# Mutating a minibinder against a DUF4276 family protein

An arginine projects from a β-strand of the target, a bacterial DUF4276 family protein, placing a positive charge among otherwise mostly hydrophobic side chains. That strand and the helices beside it formed the site for a 64-residue minibinder. Nobody measured binding here: every structure and outcome came from a prediction model.

Target sequence: MARVEILVEEQSMECCLREILPKIVSDNWTLDENYFIRSHQGKSDLRKSIPTKIRTFSHWWEPVAVIILHDQDSADCVTLKKDLIELCGDCNVPILVRVVCRELESWYLGDLRAVESAYAKFRSENYLRRAQFRNPDQLGAKDYLRIILPEYQPLYSSKVTAKYMNIEGNNSESFRQFVLGVRRIFSQMEHK

Starting binder: DDFIFIVDDQDERGRWANLEFHVSRDRVTVTIRPSDSDADAERSARRRAAEYAAVIERRYLRRR

The binder's first strand paired with the target's strand at I95 and V97, with binder D8 forming a salt bridge to that arginine, R98. The binder's helix lay against the target from V78 to G89. Below, residues numbered up to 64 belong to the binder, and all higher numbers to the target.

Each mutant was built on the best design so far and compared with it. Its mutations were carried forward only if the prediction improved.

## I4→N and I56→Q

With I4→N and I56→Q, the binder was less likely to bind, by the model. I4, on the first strand, had made a backbone hydrogen bond to target I95, whereas asparagine only brushed I95 and Q188. Helix position 56 grazed I85 before and after. Asparagine favors strands less than isoleucine does and may have loosened the pairing, though either mutation could have been responsible.

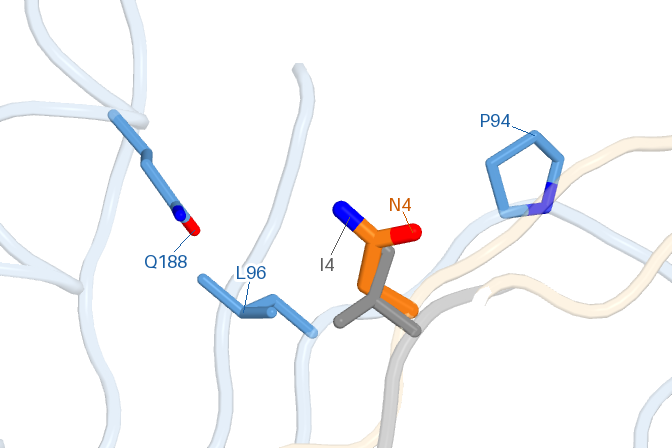
I4→N near target P94, L96 and Q188, with the old side chain gray, the new one orange and target residues blue. Dashes in these pictures mark polar contacts in a single prediction; the text goes by what most predictions agree on, which may be fewer bonds.

## F3→Y and R33→V

The model rated the F3→Y, R33→V mutant less likely to bind. F3 had rested against the target loop at C91 and N92. Tyrosine kept the N92 contact and hydrogen-bonded to the C91 backbone. On the third strand, valine removed a positive charge from beside target R184, which gained a salt bridge with binder E20. These changes looked favorable, so the contacts did not explain the decline.

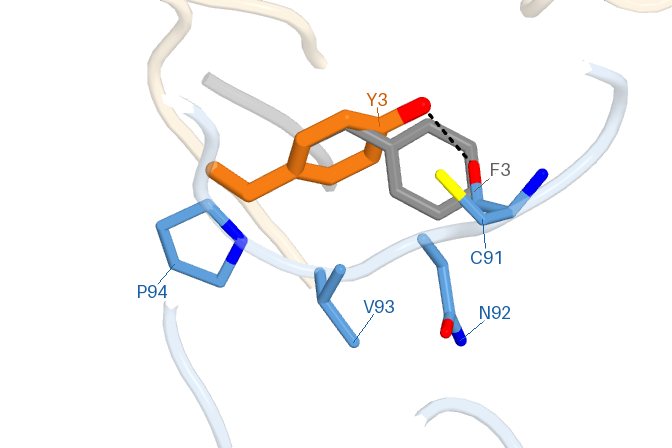
F3→Y beside target C91, N92, V93 and P94.

## F5→D

F5→D alone left the binder far less likely to bind, and the model could no longer place it reliably. F5 had reached from the first strand into a hydrophobic patch formed by target I85, C88 and I95. Burying a carboxylate there, away from water and without a counter-charge, was probably too costly.

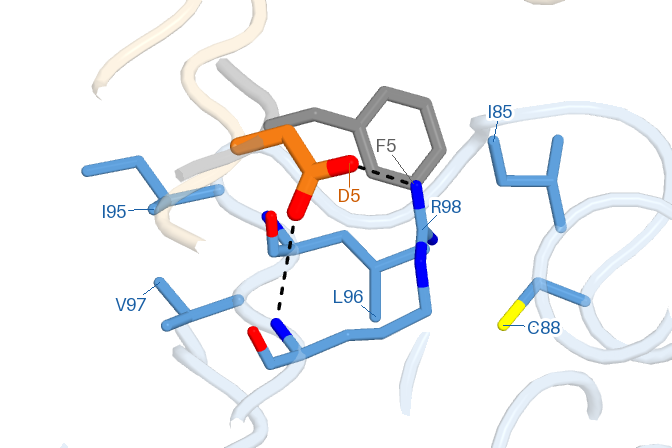
F5→D with target I85, C88, I95, L96, V97 and R98.

## Q10→L and Y60→F

Combining Q10→L with Y60→F made predicted binding less likely. Leucine, on the first strand, settled against target C101, which glutamine had only skimmed. On the helix, phenylalanine stayed against C88 and G89 and reached C91, but the tyrosine's hydrogen bonds to the I85 and G89 backbone were gone. The extra nonpolar contact may not have repaid that loss.

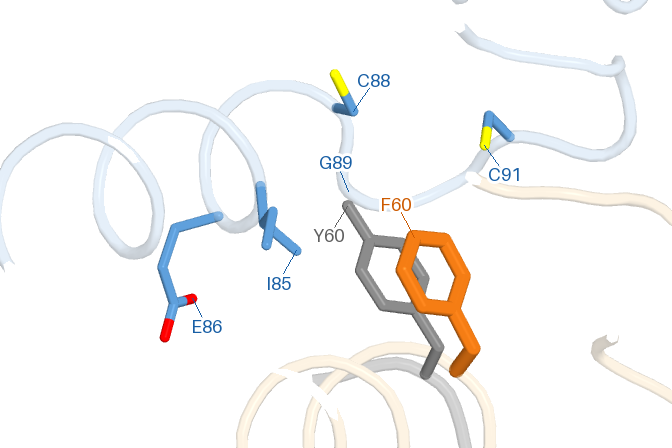
Y60→F with target I85, E86, C88, G89 and C91.

## D8→E and V55→A

The mutant carrying D8→E and V55→A was less likely to bind, according to the model. Glutamate preserved the salt bridge to target R98 and added hydrogen bonds to the backbone of V97 and G181. On the helix, valine had leaned on K82, while the smaller alanine hardly reached K82 or I85. Binder Y60 also lost its hydrogen bond to I85. Looser helix packing may have outweighed the gains along the strand.

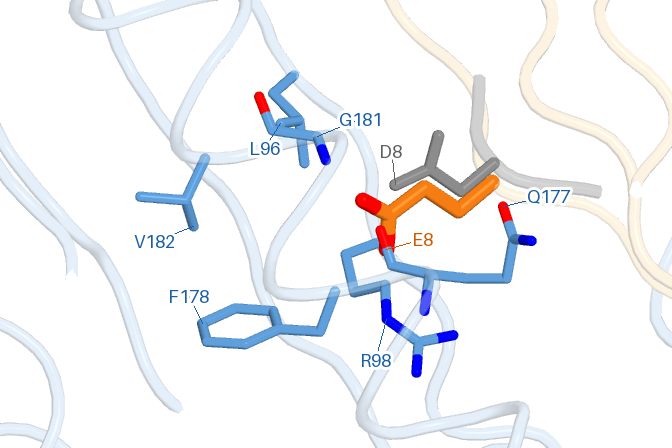
D8→E among target L96, R98, Q177, F178, G181 and V182.

## F5→M and D8→E

Pairing F5→M with D8→E produced a mutant more likely to bind, by the model. Methionine kept hydrophobic contact with target I85, although it gave up C88 and I95. Glutamate again held R98 and bonded to the V97 and G181 backbone, and this time it also lay against L96 and Q177. Binder I4 gained contact with P94 and Q188.

Glutamate's extra methylene plausibly let it fill the space beside the arginine, but this comparison could not divide the credit between the mutations. Both were carried forward in the best design so far.

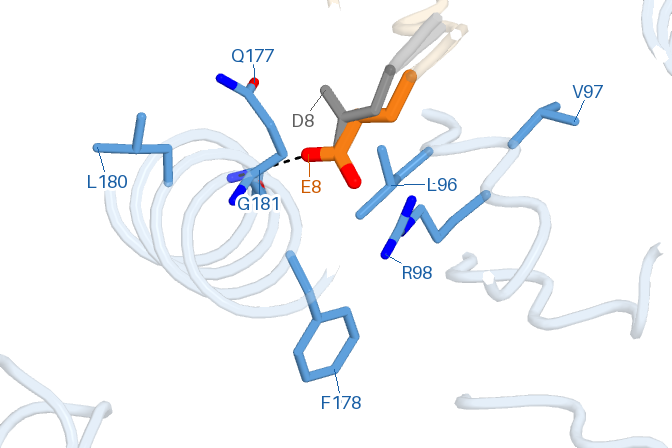
D8→E with target L96, V97, R98, Q177, F178, L180 and G181.

## E51→N and I56→D

After the helix mutations E51→N and I56→D, the binder was predicted to be much less likely to bind. E51 had formed a salt bridge with target K82, which neutral asparagine could not replace. Aspartate lost even isoleucine's light touch on I85. Binder V55 also came off I85, and I6 off R184 and I185. A missing charge pair, an acid near a hydrophobic patch and two poor helix formers could all have contributed.

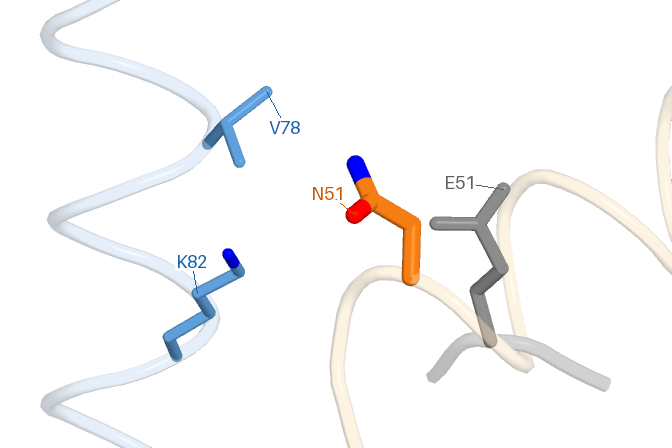
E51→N beside target V78 and K82.

## F3→V and M5→I

F3→V together with M5→I lowered the modelled likelihood of binding. F3 had covered target C91, N92 and V93, but valine reached only N92. Isoleucine lost methionine's contact with I85 and merely grazed I95. Both replacements are β-branched and usually suit strands, so the likelier problem was their shorter reach.

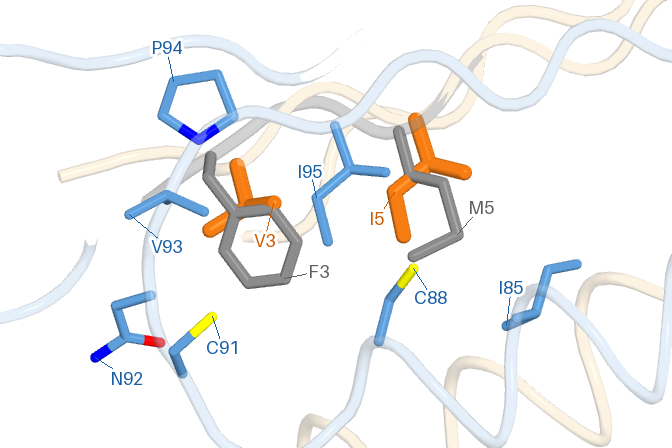
F3→V and M5→I with target I85, C88, C91, N92, V93, P94 and I95.

## E8→D and E51→A

By the model, E8→D with E51→A was less likely to bind. Aspartate still paired with target R98 but lost the L96 contact and the hydrogen bond to G181. Alanine gave up the helix's salt bridge to K82. Each shortened side chain surrendered something, and their costs could not be separated here.

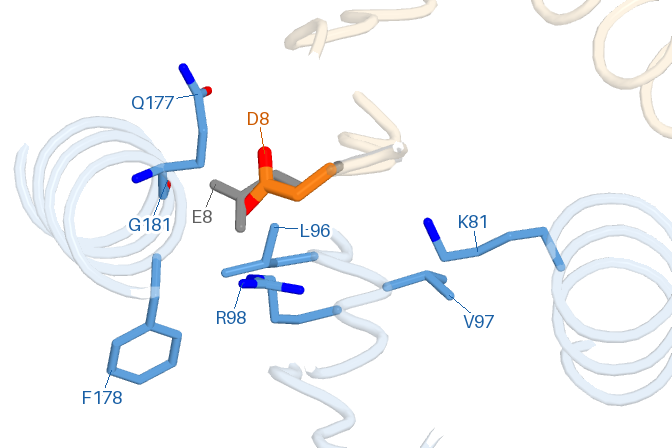
E8→D with target K81, L96, V97, R98, Q177, F178 and G181.

## I4→Y and Y52→L

The I4→Y, Y52→L mutant came out far less likely to bind in the model. Tyrosine at position 4 retained the backbone bond to target I95 and the contact with Q188, but lost P94. On the helix, Y52 had spanned V78, K81, K82 and I85, whereas leucine met only the lysines. Losing that broad aromatic face was a plausible cause, although the strand mutation may have shared the blame.

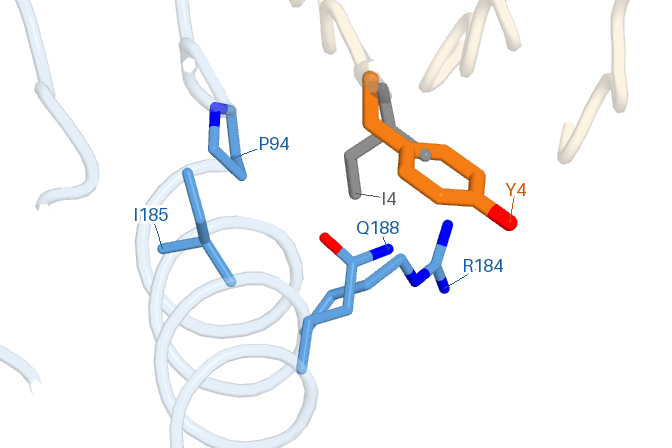
I4→Y near target P94, R184, I185 and Q188.

## Y52→W

Y52→W on its own made the binder far more likely to bind, by the model. Tryptophan kept target K81 and I85, let go of V78 and K82, and reached V99 on the target's strand. Binder E8 lost its hydrogen bond to K81 but gained backbone pairing with V99, while F3 and M5 both picked up I95.

The larger indole appeared to bridge the target's helix and strand, which may have helped the paired strands close further along their length. This mutant became the best design so far, with M5, E8 and W52.

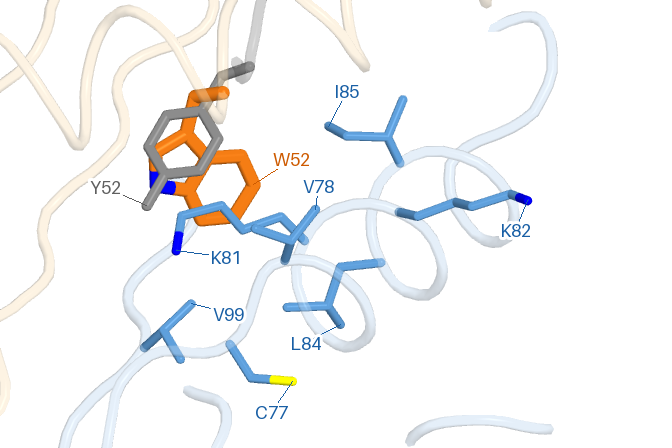
Y52→W among target C77, V78, K81, K82, L84, I85 and V99.

## M5→I and R59→I

With M5→I and R59→I, predicted binding became much less likely. Isoleucine at position 5 again missed target I85 and only brushed I95. R59, on the helix, had hydrogen-bonded to the G89 backbone and formed a salt bridge with D90. Its replacement lay against I85 and E86 but could supply neither polar interaction. Binder E8 also lost its backbone pairing with V97 and V99, suggesting that the disturbance spread along the interface.

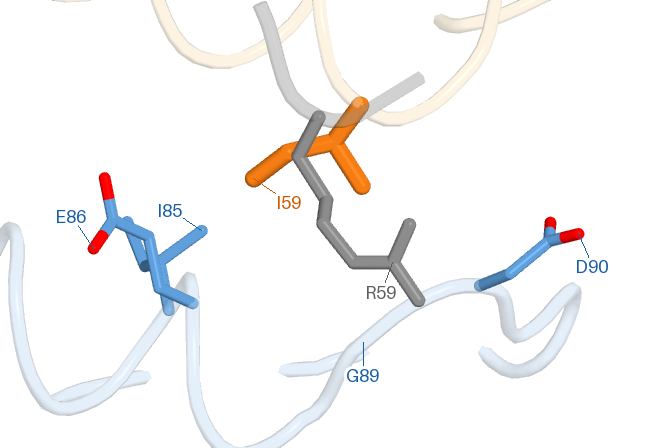
R59→I with target I85, E86, G89 and D90.

## F3→K and N18→G

F3→K plus N18→G gave a mutant far less likely to bind, for which the model found no dependable arrangement. F3 had nestled against target C91, N92, V93 and I95, and N18, on the second strand, had hydrogen-bonded to Q177. Lysine probably suited that largely nonpolar spot poorly, while glycine removed the bonding side chain and may have weakened the binder's own sheet.

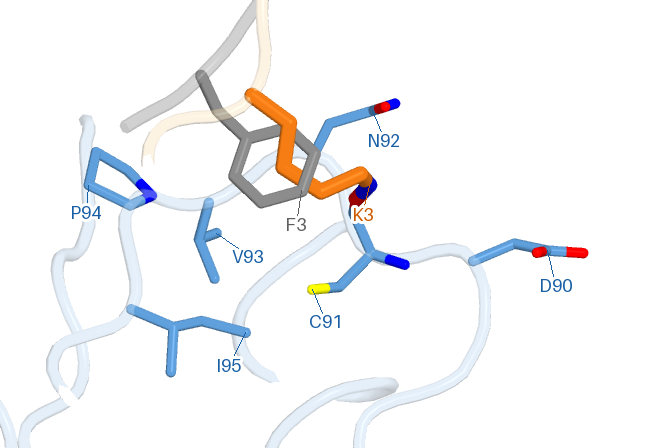
F3→K with target D90, C91, N92, V93, P94 and I95.

## E8→D

Made alone, E8→D left the binder much less likely to bind, by the model. Aspartate retained the R98 salt bridge and the backbone pairing with V97 and V99, but no longer contacted target L96. Elsewhere, binder F3 lost I95 and N18 lost its bond to Q177. Since the charge was unchanged, this pointed to the value of glutamate's length, at least with W52 present.

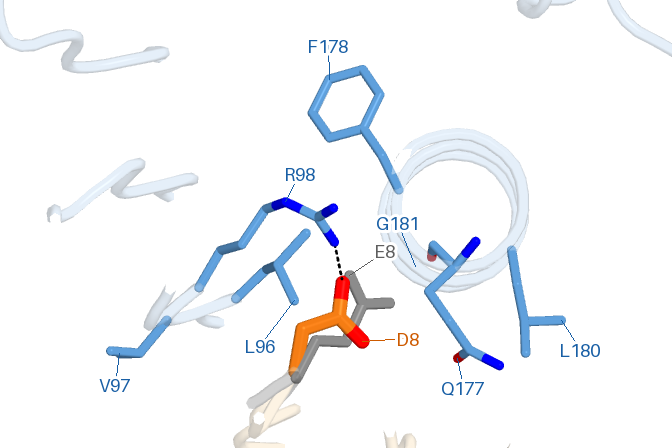
E8→D with target L96, V97, R98, Q177, F178, L180 and G181.

## E8→F

The model judged E8→F far less likely to bind. The ring sat against target R98, Q177 and G181, but the salt bridge, the L96 contact and the backbone pairing with V97 and V99 all disappeared. Binder W52 also lost V99. Together with the aspartate result, this suggested that the position needed both reach and negative charge.

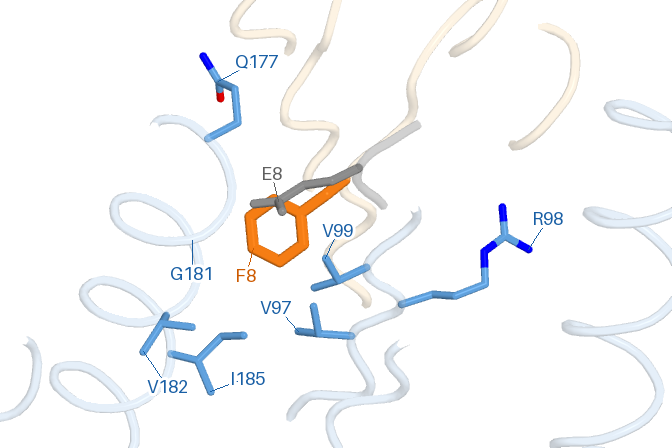
E8→F with target V97, R98, V99, Q177, G181, V182 and I185.

## R13→E and Y60→R

R13→E with Y60→R was less likely to bind, as modelled. Loop residue R13 had made no lasting target contact, and glutamate only skimmed R102. Y60 had hydrogen-bonded to the G89 backbone and rested on D90. Arginine held neither, despite D90's opposite charge, and binder M5 slipped off I85. Losing the tyrosine seemed the likelier cause, though it was not tested alone.

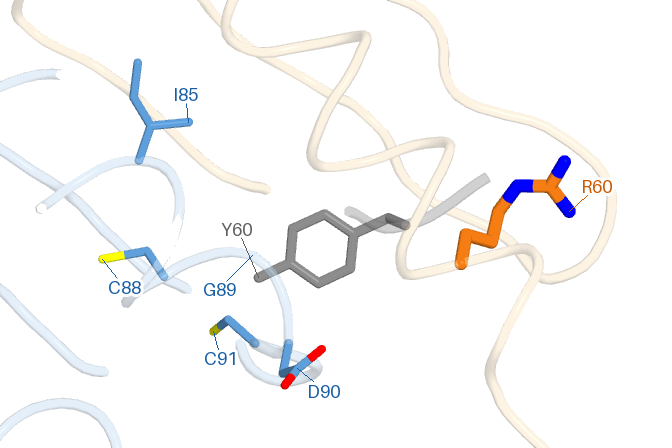
Y60→R with target I85, C88, G89, D90 and C91.

## The resulting design

The best design overall carried F5→M, D8→E and Y52→W. By the model, it was far more likely to bind than the starting binder, and its interface was predicted with confidence.

Final binder: DDFIMIVEDQDERGRWANLEFHVSRDRVTVTIRPSDSDADAERSARRRAAEWAAVIERRYLRRR

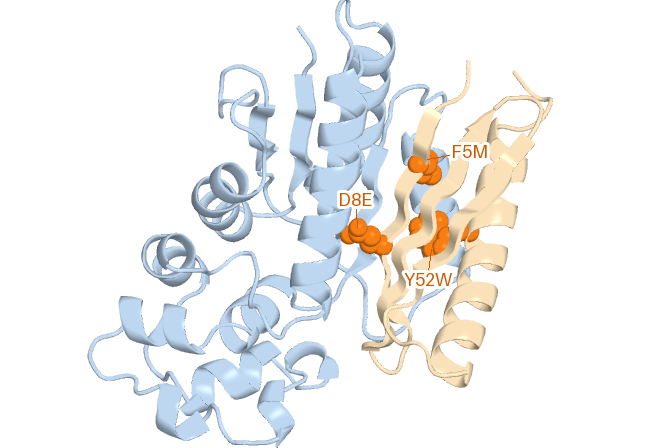
The whole final complex, with the target pale blue, the binder pale orange and the side chains that differ from the start as orange spheres.

## What this target wants

The predictions favored a binder strand paired with target I95, V97 and V99 through positions 4, 6 and 8. Position 8 did best as glutamate, able to pair with R98 while lying against L96. On the helix, they favored tryptophan at 52, spanning K81, I85 and V99. Position 5 suited a long hydrophobic side chain that reached I85, such as methionine. Those three positions had evidence from single mutations.

Support for the rest came from double mutants or contacts alone. It favored phenylalanine at 3 against the target's C91 loop, isoleucine at 4, and hydrophobic residues at 55 and 56 over I85. Around the edges, it favored E51 beside K81 and K82, and R59 and Y60 at G89 and D90. Binder I6, W16 and E20 were never mutated, but in the final model I6 lay on L96, W16 covered R98 and E20 paired with R184.

The predictions argued against charges facing the I85 and I95 patch, short β-branched residues at 3 and 5, aspartate or phenylalanine at 8, and giving up the polar groups at 51, 59 and 60.